The target was a transposase, possibly a single domain of it.

Target sequence: MKTKNEDKRKRTNYSVAFKMQVVEEVENGLISAEGARKLYGIPGKDSIPSWIEKYGINNRINKAVYVMTQKEELELVVFRKENKRLKKALDDSHVQVLAWESLVEIAEEELHVNLKKKFGSQLAKKLEEKLTQSD

Starting binder sequence: SREREARNLVAIAERIGARLQGRIMRGRPEPSPETRRNERRMKRRLRRIGRRYVRGELPNEQEILIELLEVLYEYAVALVEERLRNQ

In silico complex, binder last:
Amino acid sequence: MKTKNEDKRKRTNYSVAFKMQVVEEVENGLISAEGARKLYGIPGKDSIPSWIEKYGINNRINKAVYVMTQKEELELVVFRKENKRLKKALDDSHVQVLAWESLVEIAEEELHVNLKKKFGSQLAKKLEEKLTQSD
Amino acid sequence: SREREARNLVAIAERIGARLQGRIMRGRPEPSPETRRNERRMKRRLRRIGRRYVRGELPNEQEILIELLEVLYEYAVALVEERLRNQ
């Protein structure tokens, strides 16, 4: 550890390992941040709080989650976009089926014809064209 | 006569539209402003198709029926979309 009794201004350059040890001790409740500051002779009230923010369990969890979630977040963005697109397509199909079934049943009764036999593919083709124009 | 045919077919199409509304919007005591607007638009389009048939712009009964059914389908879609939004 490079923490004490150095006769240079660089004695404020604590190793990462020392900072992590101090943070672990404070986070585990072995010592308070103020107590650690006094015990180890660390100048400045903000050093250990800054180290806790940078090296603490919250940052380690957040950083591990961030690294794991960069890949997972890209995948979630793709999945969320695709899920939204698929749900919209499914909802649109559901609307079309309900509208079509309702129309066919009522129109066949009123017109006394079999619409599927009389207009089958021609009507279906025209309705498909309407779908591509409706957005 | 083409005029009589158009009147009969348009009347039938309007009746289909009324039944579509009743079936798709079942359980509502009064049509919404959106439903009324869509109904007025649907009727206007049906009547325009009838006038086109009288003017000879549609060659036969099959073509006028297809056009009327297209309008009714769009109206049915609008009704279903409104119903699902309000669930």

All structures and effects on binding described here are computed predictions, and none has been tested by experiment.

We began with R19S+L20D+E70P in the binder, which was far inferior to the starting design by the score. On the binder's first helix, R19 had formed salt bridges with target E109 and E110, and L20 had rested against target S102, L103 and I106. On its third helix, E70 had paired with target K126. The variant could not be placed reliably on the target. Lost charge pairs, a carboxylate facing hydrophobic residues and a proline within a helix could each have contributed.

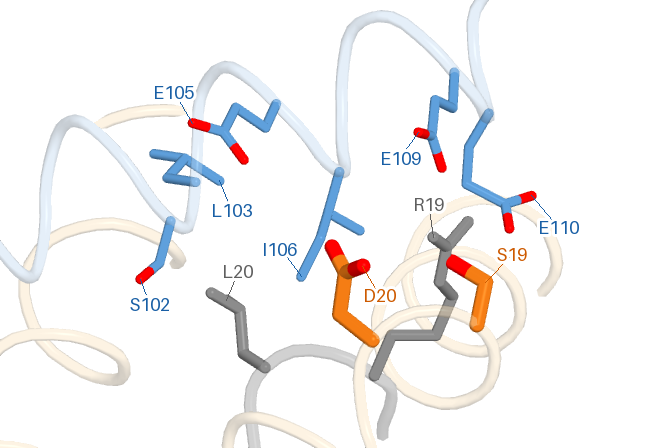
R19S and L20D, overlaid on the earlier pose near target L103, I106, E109 and E110, with old side chains gray, new ones orange and target residues blue. These views use one predicted model apiece and draw its polar contacts as dashes; the discussion ignores those that don't recur across predictions.

V80A+E81R, on the third helix, was superior by the score and became the best design so far. The smaller A80 kept target V95 and L98 but gave up A99, while R81 lay against V95 as the glutamate had. Binder L84 now reached target D91, and binder L72 left target L103. The helix may have settled differently, though neither swap could be credited alone.

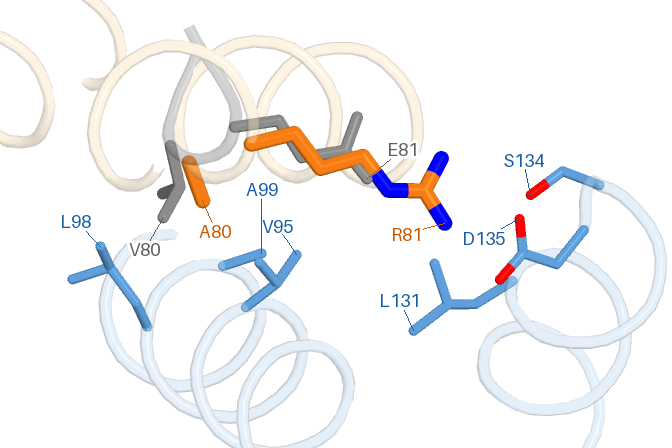
V80A and E81R beside target V95, L98 and A99.

With Y73L+E74D+R81S, the score was essentially unchanged, so the swaps were left behind. Leucine at 73 traded target A99 and W100 for L123 and K126, retaining L103 and L127. The shorter D74 lost the glutamate's salt bridge to target K130, and S81 only grazed target V95. New hydrophobic packing may have offset those losses.

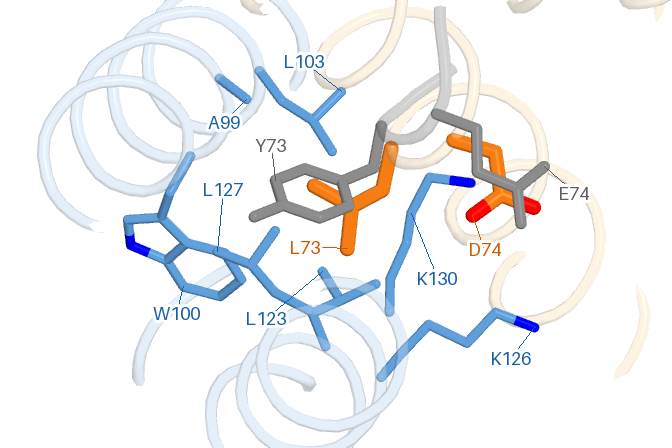
Y73L and E74D near target W100, L103, L123, L127 and K130.

I12L+Y73A proved inferior by the score. On the first helix, L12 kept target L111 and added E110. Alanine at 73, however, touched only target L127, where tyrosine had also covered A99, W100 and L103. Leaving that hydrophobic patch unfilled was the likelier cause.

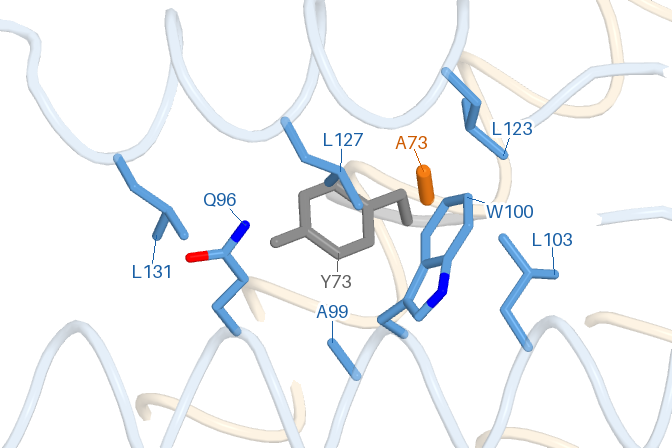
Y73A facing target A99, W100, L103 and L127.

By the score, R19Y+L65Y was far inferior, and no dependable binding arrangement emerged. Tyrosine could not replace the charge that R19 offered target E109 and E110. On the third helix, a ring may also have been too bulky where L65 had fitted against target L111 and F119.

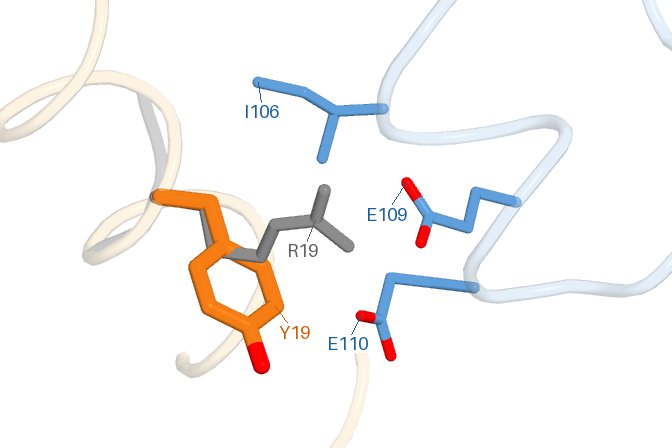
R19Y beside target I106, E109 and E110.

Q62D+Y73F came out about level with the best design so far and was not kept. D62, early in the third helix, stayed against target F119 and added a salt bridge to K118. F73 held all of the tyrosine's partners and also reached target L131. These extra contacts brought no clear predicted benefit.

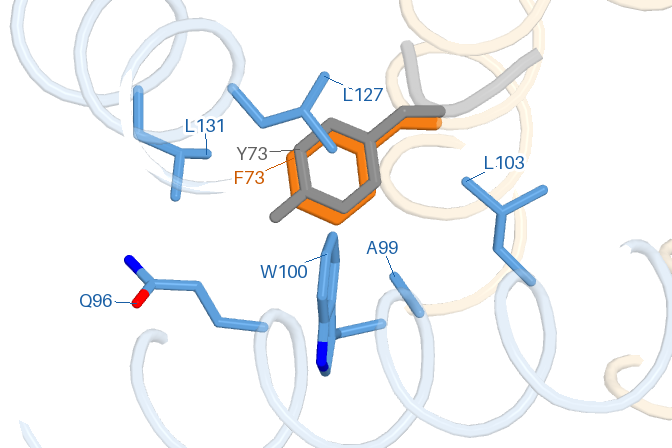
Y73F among target A99, W100, L103, L127 and L131.

N8R+Y73F also left the score about where it was. Position 8, on the first helix, had no consistent contact with the target as either residue, and F73 again added target L131. Removing the tyrosine's hydroxyl thus seemed tolerated, but not enough to advance the design.

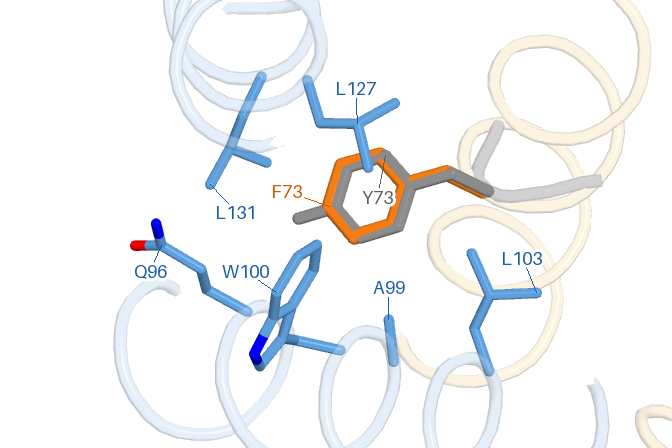
Y73F near target Q96, W100, L103 and L131.

The variant L20F+L65P was far inferior by the score. F20 kept the leucine's partners and added target A99, whereas P65 retained target F119 but lost L111. Nearby, binder Q62 came away from F119. Proline lacks the backbone NH that a helix uses for hydrogen bonding, making it the natural suspect, although the larger F20 could have contributed.

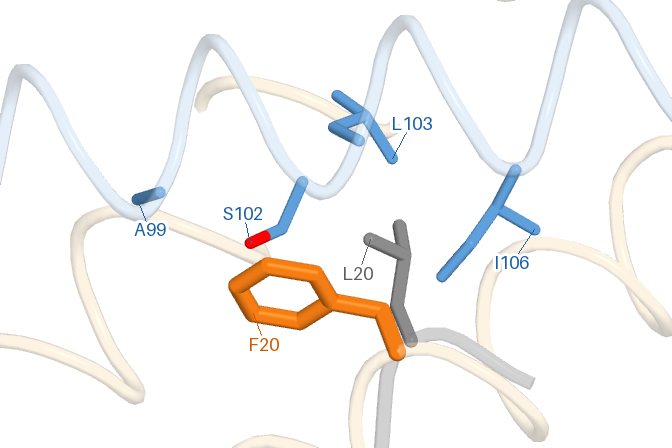
L20F against target A99, S102, L103 and I106.

Q62D+Y73F+E74M was superior by the score, and all three swaps were carried forward. D62 and F73 made the same contacts as before, while M74 exchanged the salt bridge with target K130 for packing against both K130 and L131. Since Q62D+Y73F alone had been level, the methionine made the difference in this background. Its flexible, nonpolar side chain probably suited the leucine and the hydrocarbon stem of the lysine.

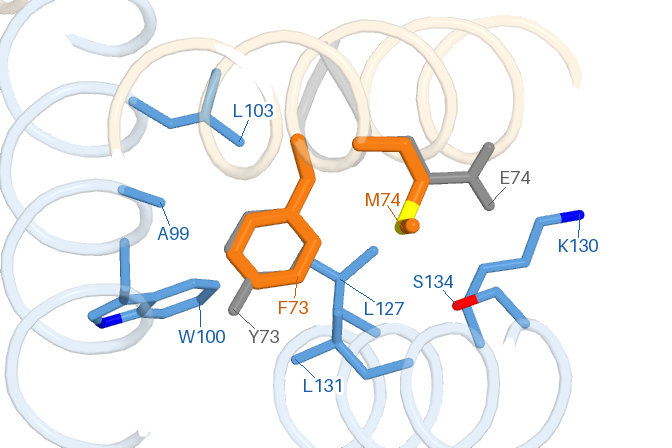
Y73F and E74M near target W100, L103, L127, K130 and L131.

L65M made no appreciable difference to the score, so leucine stayed. Methionine preserved the contacts with target L111 and F119 and extended to K118. The site apparently accepted another flexible hydrophobic residue of similar size.

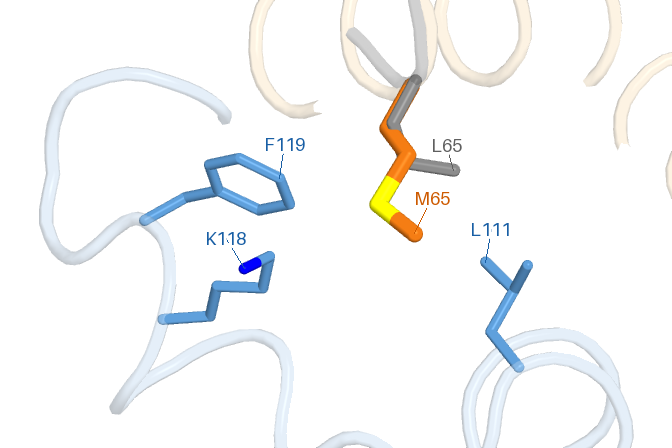
L65M beside target L111, K118 and F119.

R23N, on the first helix, was likewise on a par with the best design so far and was not adopted. Arginine had paired with target E105 and lain against S102 and I106, whereas asparagine made just a hydrogen bond to S102. That salt bridge therefore looked dispensable.

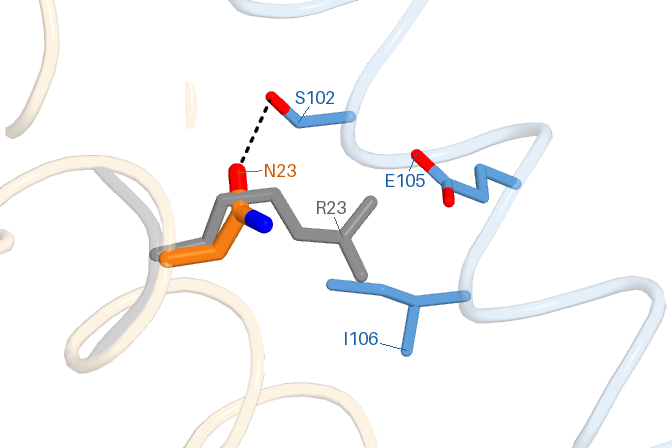
R23N near target S102, E105 and I106.

R19K+L65K+F73Y ranked as inferior by the score. K19 kept the salt bridge to target E110 but not the one to E109. K65 brought a charge to a hydrophobic site and lost target L111. With tyrosine back at 73, both that residue and binder M74 lost target L131. The cost could not be assigned to any one swap.

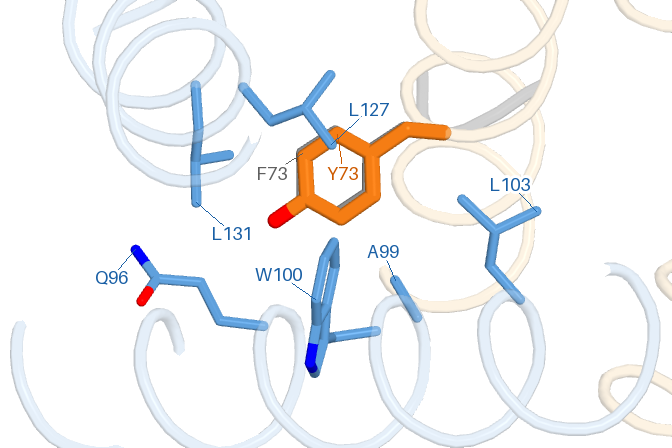
F73Y among target A99, W100, L103, L127 and L131.

On its own, L20S was inferior by the score. Leucine had covered target S102, L103 and I106, but serine only brushed the latter two, and binder E70 also lost its pairing with target K126. A small polar side chain probably left too much of this hydrophobic surface uncovered.

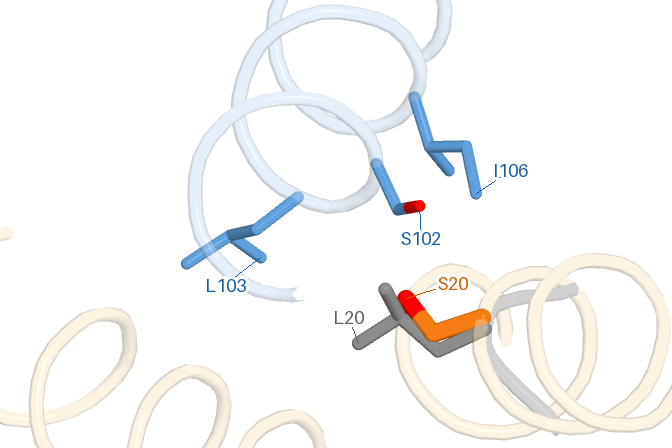
L20S facing target S102, L103 and I106.

The single swap E70A was superior by the score and gave us a new best design so far. Glutamate had touched target K126 and L127 and formed a salt bridge with K126. Alanine nestled against K126 and K130, while binder E67 took over the salt bridge. A small, helix-favoring residue may have fitted better here, with the charge pair preserved one turn away.

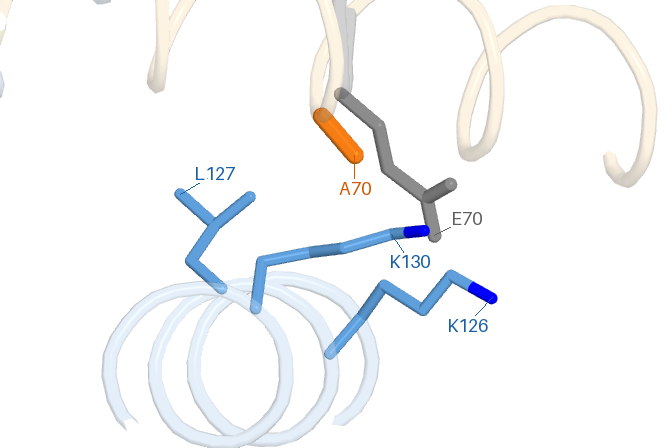
E70A beside target K126, L127 and K130.

L84Q, near the end of the third helix, left the score roughly unchanged and was not kept. Glutamine lay against target D91, as leucine had, and added a hydrogen bond to its backbone. This edge of the interface seemed to accept polar and nonpolar side chains alike.

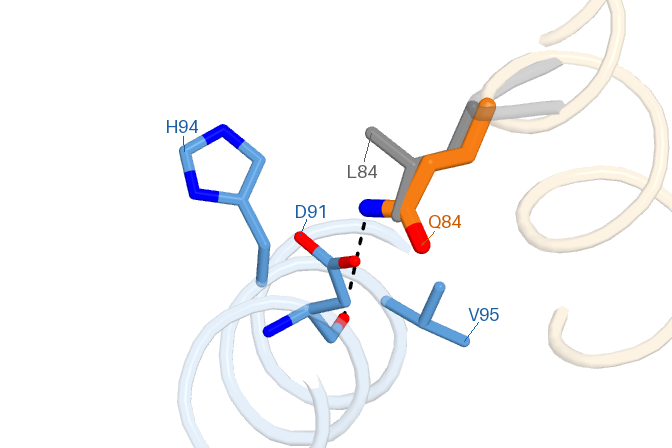
L84Q near target D91, H94 and V95.

For L20Y+A70L+F73Y, the result was far inferior by the score. Y20 lost target L103, and L70 shifted from target K126 to L127 while keeping K130. Y73 retained only target W100, although tyrosine had covered much more in earlier designs. Binder E67 also switched its salt bridge from K126 to K130. Three enlarged side chains together may have forced the helices out of their close fit.

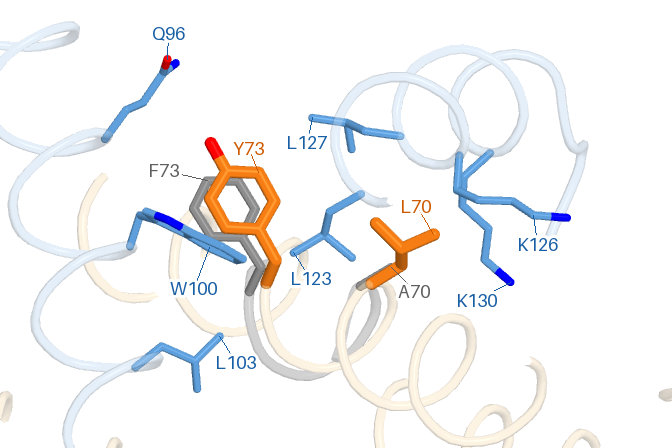
F73Y and A70L near target W100, L103, K126, L127 and K130.

R26A+R41A+M74E was inferior by the score. Neither position 26, in a loop, nor position 41, on the second helix, touched the target consistently before or after. E74 still lay against target K130 but lost L131, and binder A70 lost target K126. This agreed with the earlier benefit of methionine, though indirect effects of removing the arginines could not be excluded.

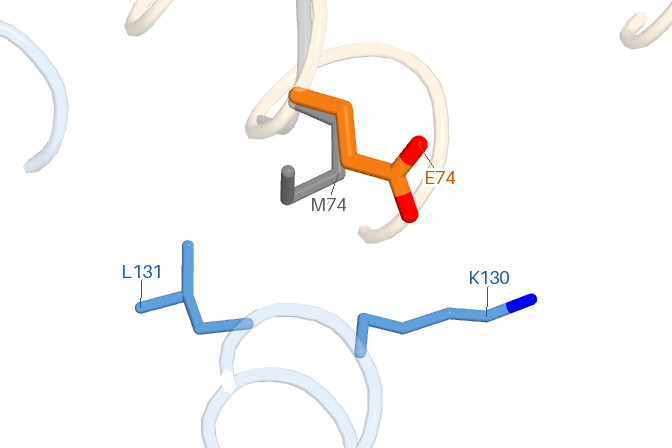
M74E beside target K130 and L131.

The best design overall carried Q62D+E70A+Y73F+E74M+V80A+E81R. It was far superior to the start by the score, and its interface was predicted with confidence.

Final binder sequence: SREREARNLVAIAERIGARLQGRIMRGRPEPSPETRRNERRMKRRLRRIGRRYVRGELPNEDEILIELLAVLFMYAVALARERLRNQ

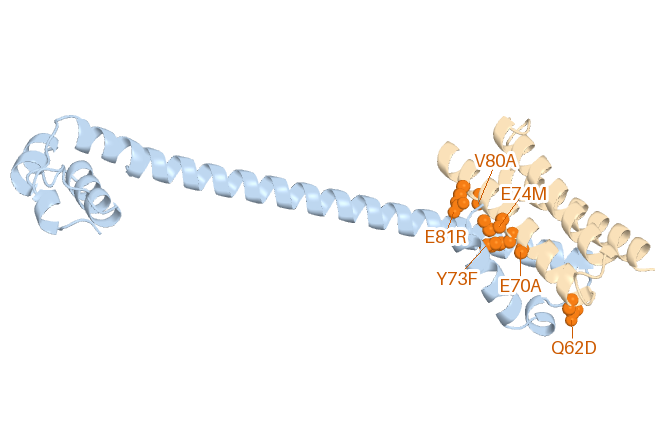
The final complex, with the target pale blue, the binder pale orange and side chains that differ from the start shown as orange spheres.

Taken together, the predictions favored a binder that laid its first and third helices along the target's hydrophobic helical surfaces. That meant leucine at binder position 20 against target L103 and I106, and leucine or methionine at 65 against target L111 and F119. It also meant a large hydrophobic residue at 73, with phenylalanine spanning target A99, W100, L103, L127 and L131, and methionine at 74 against target K130 and L131. Alanine was favored at 70, as was A80 together with R81 beside target V95.

Around that core, the favored design paired binder R15 with target E110, R19 with E109 and E110, D62 with K118, and E67 with K126. Not every salt bridge mattered: the one from position 23 could go, and those from 70 and 74 were profitably replaced by packing. Position 84 also tolerated a polar residue.

The clearest thing to avoid was a small polar residue at 20. With less certainty, because the swaps came in combination, the predictions also disfavored alanine at 73, replacing R19, charge or a bulky ring at 65, proline within the third helix, and enlarging 20, 70 and 73 together.